# Mutating a minibinder against an ArnR1-like winged helix-turn-helix protein

The binder covered a patch of strands, loops and a little helix on a bacterial ArnR1-like winged helix-turn-helix domain-containing protein. This surface offered a tyrosine, several small or branched hydrophobic side chains, and a scattering of arginines and aspartates.

Target sequence: MSFENAARHNAAVRGYILRMLVRGYRGALAVRRISNDLVRNSMVTDPDIWEPLKYLYDMGFIEFTDKSVTPDKAYTRDGVARLTTKGVRFIENGGDTESGIDL

Starting binder, a helical design of 63 residues: MSKYEKAFDKLFMAALDASSARIVDLLHDAREEYTSNGASEPTDEAFSKALDEIAKAFEEETQ

Modelled complex:
């Protein structure tokens, strides 16, 4: 996969995660539910989606309901992800072309 | 807000407070089932089935 294709793919995965969370109750979904949907749609091969979760977490767009859970542990610890207020505002504003997230 | 929406809201809030991915997922499935059919709220039967599944999950987690 070329550098440009990888960047577009990463941006697509990040955006897909945010769009799933928007449909979650109060912006929340189980991490395993997010992972299963991504795998089912052939968007990822590794169900441990720690990298896109870390990107969104570091941007301040998601949090975990269990504060001891971090992105690297979220899948294996069966975490629950939730949109932050900042994440909601980002989506409602239509995103940002330099964000690395394809809404 | 209907009584079913209020009940689901309380259950979701409790599941989020407990960080229970299993119960959050069960509640999400129940909500998606009736909204995918165009309904704004579950039937009495769909709600009762969701409660039974949640009760079962709770019992298994306390074993």
């Amino acid at each position: 996969m070329s550098f440009e294709n990888a960047a577009r793919h990463n941006a697509a995965v990040r955006g897909y995660i945010l769009r799933m969370l928007v449909r979650g109750y109060r912006g929340a979904l189980a991490v395993r539910r997010i992972s299963n949907d991504l795998v089912r749609n052939s968007m990822v091969t590794d169900p441990d989606i720690w990298e896109p979760l870390k990107y969104l977490y570091d941007m301040g767009f998601i949090e975990f309901t269990d504060k001891s859970v971090t992105p690297d542990k979220a899948y294996t610890r069966d975490g629950v992800a939730r949109l932050t207020t900042k994440g909601v505002r980002f989506i409602e504003n239509g995103g940002d072309t330099e964000s690395g997230i394809d809404l | 807000m209907s009584k079913y929406e209020k009940a689901f809201d309380k259950l979701f809030m409790a599941a989020l407070d407990a960080s229970s991915a299993r119960i959050v997922d069960l509640l999400h499935d129940a909500r998606e089932e009736y909204t995918s059919n165009g309904a704004s709220e579950p039937t009495d039967e769909a709600f009762s089935k969701a409660l039974d599944e949640i009760a079962k999950a709770f019992e298994e987690e306390t074993q």

All structures and binding changes here were computed rather than measured, and reflect how a model judged each variant's interface. Each variant was built on the best design so far, the incumbent, and compared with it.

## 1. His28Asn

Binder His28, in helix 2, lay against target Leu29 and Arg33 and hydrogen-bonded to the latter. With His28Asn, predicted binding improved greatly, and the variant became the incumbent.

The asparagine still touched Leu29 and now hydrogen-bonded to the backbone of target Tyr25 and Ala28. Binder Phe8 gained contact with target Tyr25, and binder Phe12 with target Ala28. The compact amide probably suited the exposed backbone and let helix 1 settle closer.

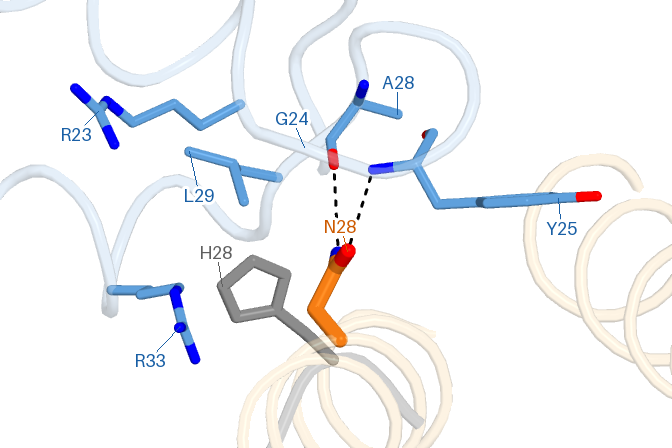
His28Asn, with the old side chain gray, the new one orange, and target residues including Tyr25, Ala28, Leu29 and Arg33 blue. These views use one predicted model apiece and draw its polar contacts as dashes; only those that persist from model to model count as bonds in the text.

## 2. Asp9Ile/Ala21Val

Binder Asp9, in helix 1, touched and hydrogen-bonded to target Tyr25 and formed a salt bridge with target Arg26. Binder Ala21, in helix 2, touched target Asp78. The computed verdict on this pair was strongly destabilizing for binding.

No reliable binding arrangement emerged. Isoleucine cannot make aspartate's polar contacts, and valine may have crowded the target, but the effects could not be separated.

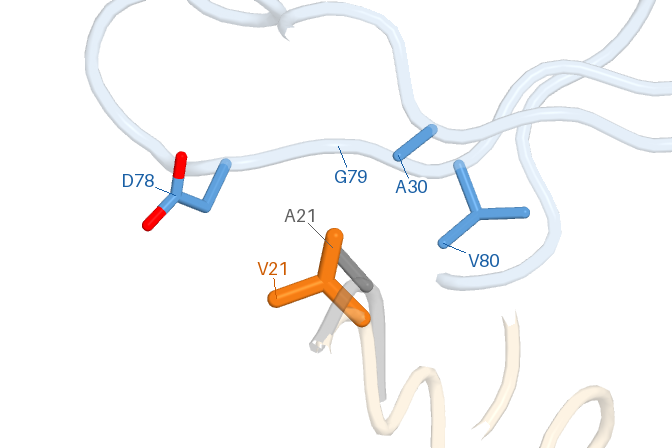
Ala21Val beside target Ala30, Asp78, Gly79 and Val80.

## 3. Met13Trp

Binder Met13, in helix 1, rested against target Arg26. For the Met13Trp variant, binding was predicted to deteriorate sharply.

Tryptophan kept that contact and also reached target Arg82, so the contacts alone did not explain the loss. Perhaps the rigid ring fitted less comfortably than flexible methionine.

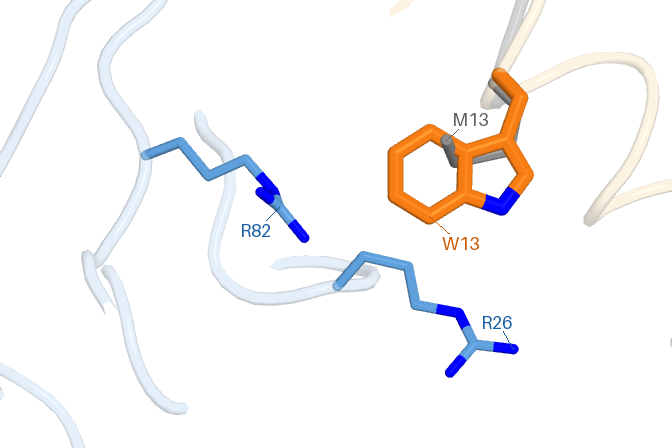
Met13Trp with target Arg26 and Arg82.

## 4. Ser19His/Asp44Asn

Binder Ser19, in a loop, touched target Thr65 and Asp66, hydrogen-bonding to the former and to the latter's backbone. Binder Asp44, in helix 3, had no consistent target contact. Placed in the incumbent, the pair seemed highly favorable to predicted binding, and both mutations were carried forward.

Histidine touched the same residues and kept only the Thr65 hydrogen bond, while binder Asn44 stayed off the interface. The larger ring may have filled the site better, but this variant alone could not credit either mutation.

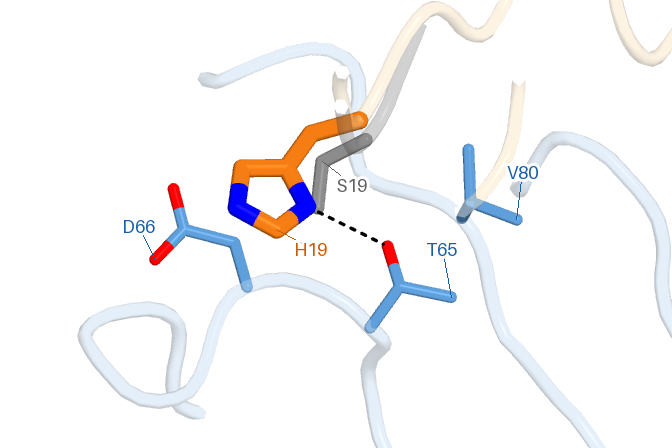
Ser19His near target Thr65, Asp66 and Val80.

## 5. Phe8Ser

Here the mutation was Phe8Ser, at a helix 1 position that leaned on target Tyr25. Modelled binding was greatly diminished by it.

Serine only grazed the tyrosine, probably because it was too short and polar to replace the contact between aromatic rings.

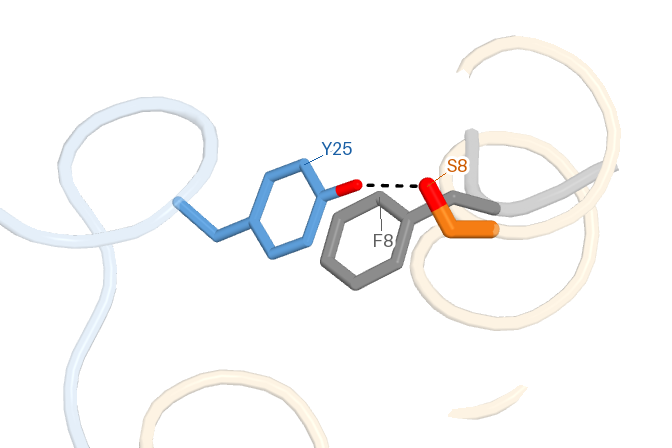
Phe8Ser next to target Tyr25.

## 6. Met13Glu/His19Gly

Binder Met13 touched target Arg26, while binder His19 engaged target Thr65 and Asp66. With Met13Glu/His19Gly, predicted binding weakened severely.

Glutamate stayed against Arg26 and added a salt bridge, whereas glycine merely brushed target Thr65 and Val80. Losing the loop side chain may have outweighed the new charge pair, although glutamate could also have been harmful.

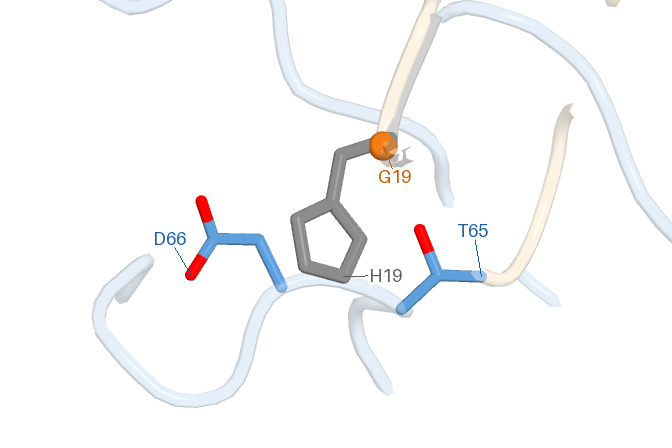
His19Gly with target Thr65 and Asp66.

## 7. Leu16Pro

Binder Leu16, late in helix 1, sat against target Thr65. The prediction classed proline there as strongly destabilizing for binding.

The binder could not be placed with confidence. Proline lacks the backbone NH needed for helical hydrogen bonding, so it probably distorted the helix leading into the contact loop.

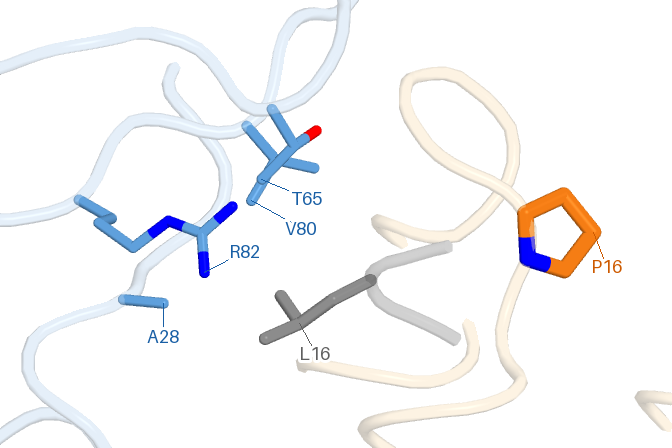
Leu16Pro superimposed on the earlier design's pose, with target Ala28, Thr65, Val80 and Arg82.

## 8. Phe12Asp/Asp29Gln

Binder Phe12, in helix 1, covered target Tyr25 and Ala28, and binder Asp29, in helix 2, formed a salt bridge with target Arg33. For this variant, binding was expected to deteriorate greatly.

The modelled complex was too uncertain to read contacts from. Replacing a hydrophobic ring with a charge and neutralizing a salt bridge partner could each have contributed.

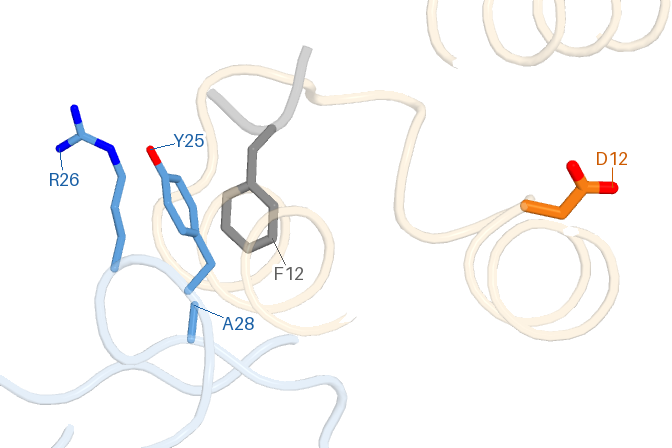
Phe12Asp overlaid on the earlier design's pose, with target Tyr25, Arg26 and Ala28.

## 9. His19Ser

Binder His19, which touched target Thr65 and Asp66 and hydrogen-bonded to Thr65, reverted to serine while binder Asn44 remained. In the incumbent, this appeared highly unfavorable to predicted binding.

Serine hydrogen-bonded to Thr65 and the Asp66 backbone, so hydrogen bonds did not explain the drop, and histidine's greater surface may have mattered more. The reversion pointed to His19 as the likely source of the gain in variant 4.

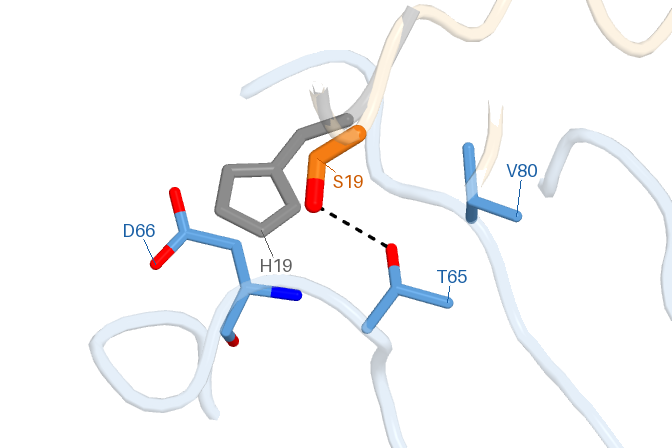
His19Ser beside target Thr65, Asp66 and Val80.

## 10. Asn28His

Here binder Asn28, which hydrogen-bonded to the backbone of target Tyr25 and Ala28, went back to histidine. Computed binding was diminished by the change.

Histidine lay against target Leu29 and Arg33 without those backbone bonds. Contacts around target Tyr25 shifted, binder Met13 lost target Arg26, and binder His19 lost its hydrogen bond to target Thr65. The asparagine apparently helped position the wider interface.

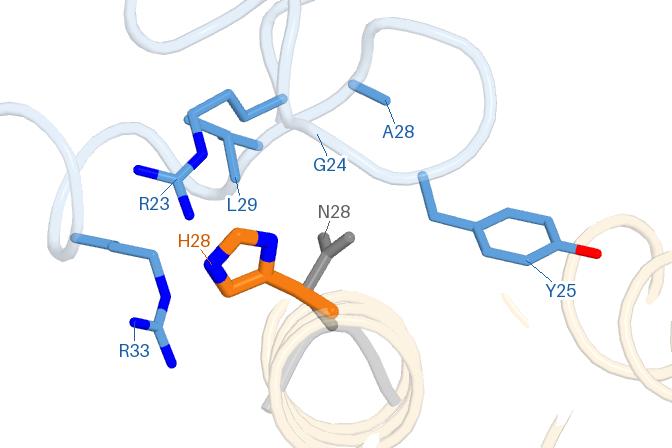
Asn28His among target Tyr25, Ala28, Leu29 and Arg33.

## 11. Phe12Asp

Binder Phe12, the ring over target Tyr25 and Ala28, was now mutated alone. With Phe12Asp, predicted binding weakened drastically.

Again there was no dependable pose, plausibly because burying a carboxylate against a hydrophobic patch is costly. This mutation was enough to cause a loss like that of variant 8, leaving the effect of Asp29Gln unknown.

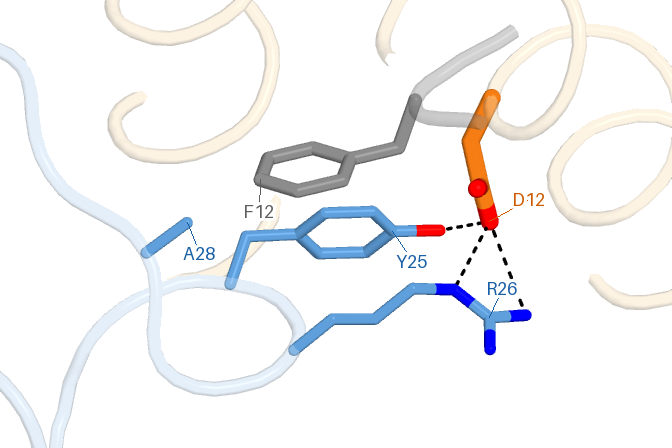
Phe12Asp with target Tyr25, Arg26 and Ala28.

## 12. Ala50Ser

Binder Ala50, in helix 3, made no lasting contact with the target. The computed verdict on serine there was stabilizing for binding, and this variant became the incumbent.

Serine also stayed off the interface, but binder His19 gained a hydrogen bond to the backbone of target Asp66. A small shift in the helical bundle was possible, though the contacts did not establish a mechanism.

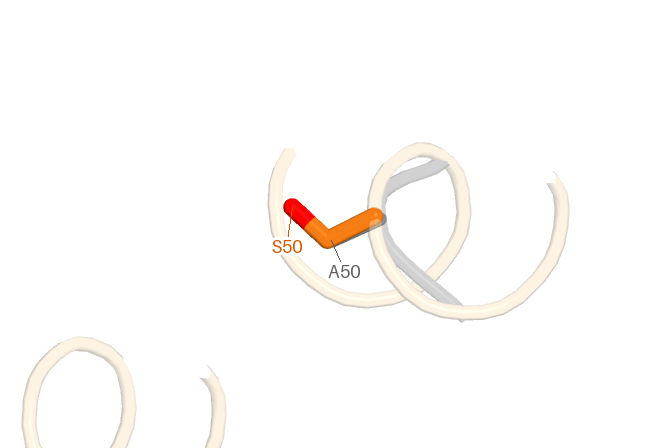
Ala50Ser, with no target residue near enough to draw.

## 13. Phe8Met

Binder Phe8 still rested on target Tyr25. For the Phe8Met variant, binding was predicted to deteriorate.

Methionine kept the tyrosine contact. Binder Phe12 and Asn28 picked up target Arg26 and Leu29 respectively, but binder His19 lost its bond to the target Asp66 backbone. Together with the serine result, this suggested that hydrophobic bulk helped here and an aromatic ring helped more.

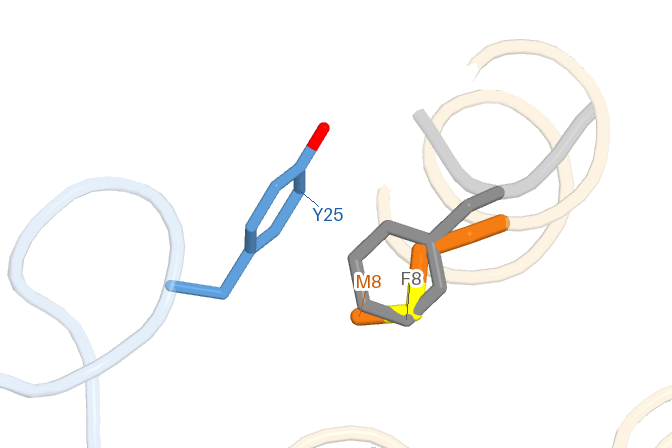
Phe8Met next to target Tyr25.

## 14. Val24Trp

Binder Val24, in helix 2, nestled against target Leu29 and Val80. Introduced into the incumbent, tryptophan seemed very unfavorable to modelled binding.

The prediction settled on no trustworthy arrangement. A space suited to valine probably could not hold an indole ring.

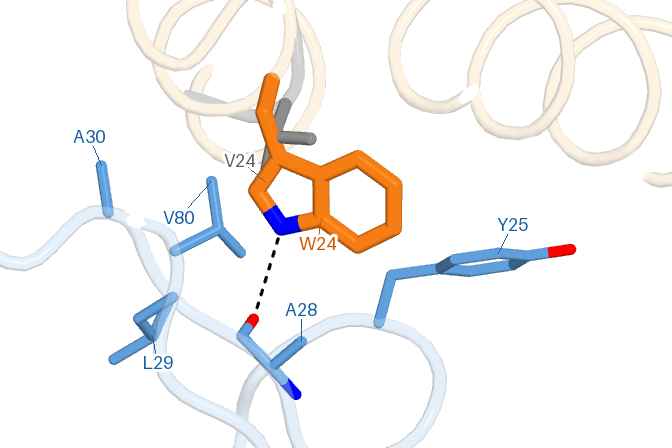
Val24Trp near target Tyr25, Ala28, Leu29, Ala30 and Val80.

## 15. Phe8Met/Asn28Phe

Here the mutations replaced binder Phe8, which touched target Tyr25, and binder Asn28, which bonded to the backbone of target Tyr25 and Ala28. Predicted binding was reduced by the pair.

Methionine retained the tyrosine contact, while the new phenylalanine touched target Gly24, Leu29 and Arg33 without the backbone bonds. Elsewhere, binder His19 and Glu32 gained polar contacts, but binder Phe12, Val24 and Asp25 each lost some packing. Since Phe8Met was unfavorable alone, the share due to Asn28Phe was unclear.

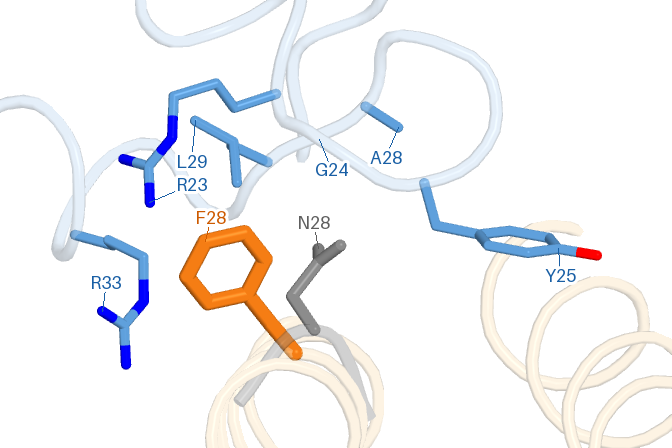
Asn28Phe with target Gly24, Tyr25, Ala28, Leu29 and Arg33.

## 16. Val24Asn

Binder Val24, against target Leu29 and Val80, was exchanged for a polar residue of similar size. With Val24Asn, computed binding weakened greatly.

Asparagine scarcely reached Val80, and binder His19 lost its contacts with target Thr65 and its bond to the target Asp66 backbone. An amide probably suited this hydrophobic spot poorly, loosening the loop as well.

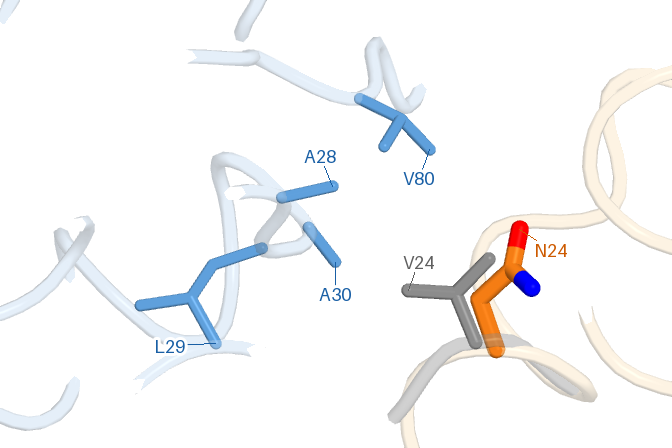
Val24Asn beside target Ala28, Leu29, Ala30 and Val80.

## 17. Glu32Thr

Binder Glu32, in helix 2, formed a salt bridge with target Arg33. The predicted verdict on threonine was roughly neutral for binding, and the incumbent stayed.

Threonine made no persistent target contact, while binder Phe12 gained one with target Arg26. The bridge was probably dispensable because binder Asp25 and Asp29 also paired with Arg33.

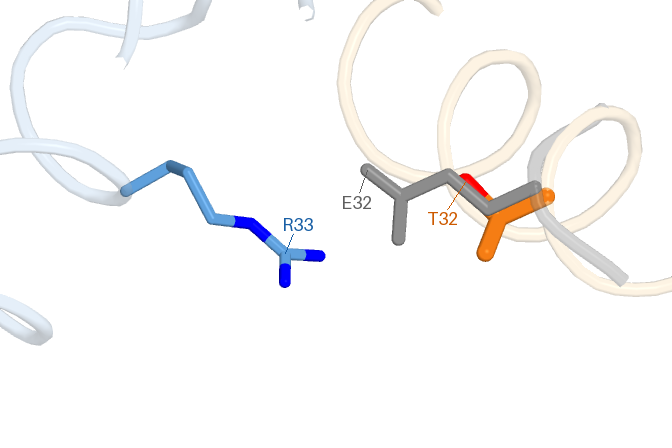
Glu32Thr with target Arg33.

## The resulting design and what the target wants

The best design carried Ser19His/His28Asn/Asp44Asn/Ala50Ser. Its interface was modelled confidently, and its predicted binding was far better than the starting binder's.

Final sequence: MSKYEKAFDKLFMAALDAHSARIVDLLNDAREEYTSNGASEPTNEAFSKSLDEIAKAFEEETQ

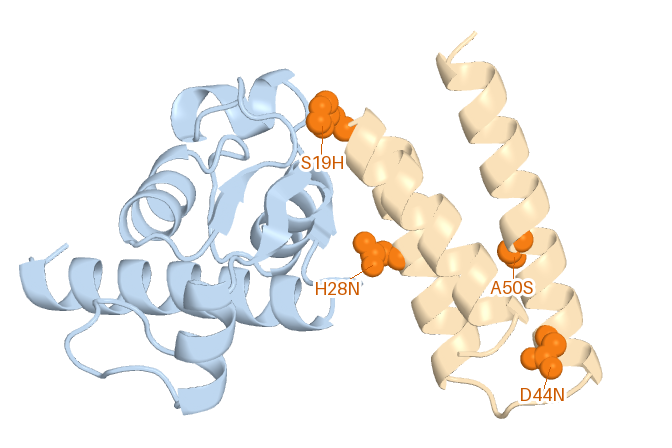
The whole final complex, with the target pale blue, the binder pale orange and the side chains that differ from the start as orange spheres.

The predictions favored phenylalanines at binder positions 8 and 12 against target Tyr25, with asparagine at binder position 28 bonding to the nearby target backbone. They also favored a small hydrophobic residue at binder position 24 against target Leu29 and Val80, and histidine at binder position 19 against target Thr65 and Asp66. Binder Met13 and Leu16 extended the packing, and Ser50 seemed to help indirectly.

Around this core, binder acids met target arginines: Asp9 paired with Arg26, and Asp25 and Asp29 with Arg33. None of those acids was tested alone, and the further bridge from binder Glu32 appeared optional.

The binder changes to avoid, on these predictions, were polar replacements at 8, 12 and 24, tryptophan at 13 or 24, proline at 16, a smaller residue at 19, and giving up the backbone-binding amide at 28.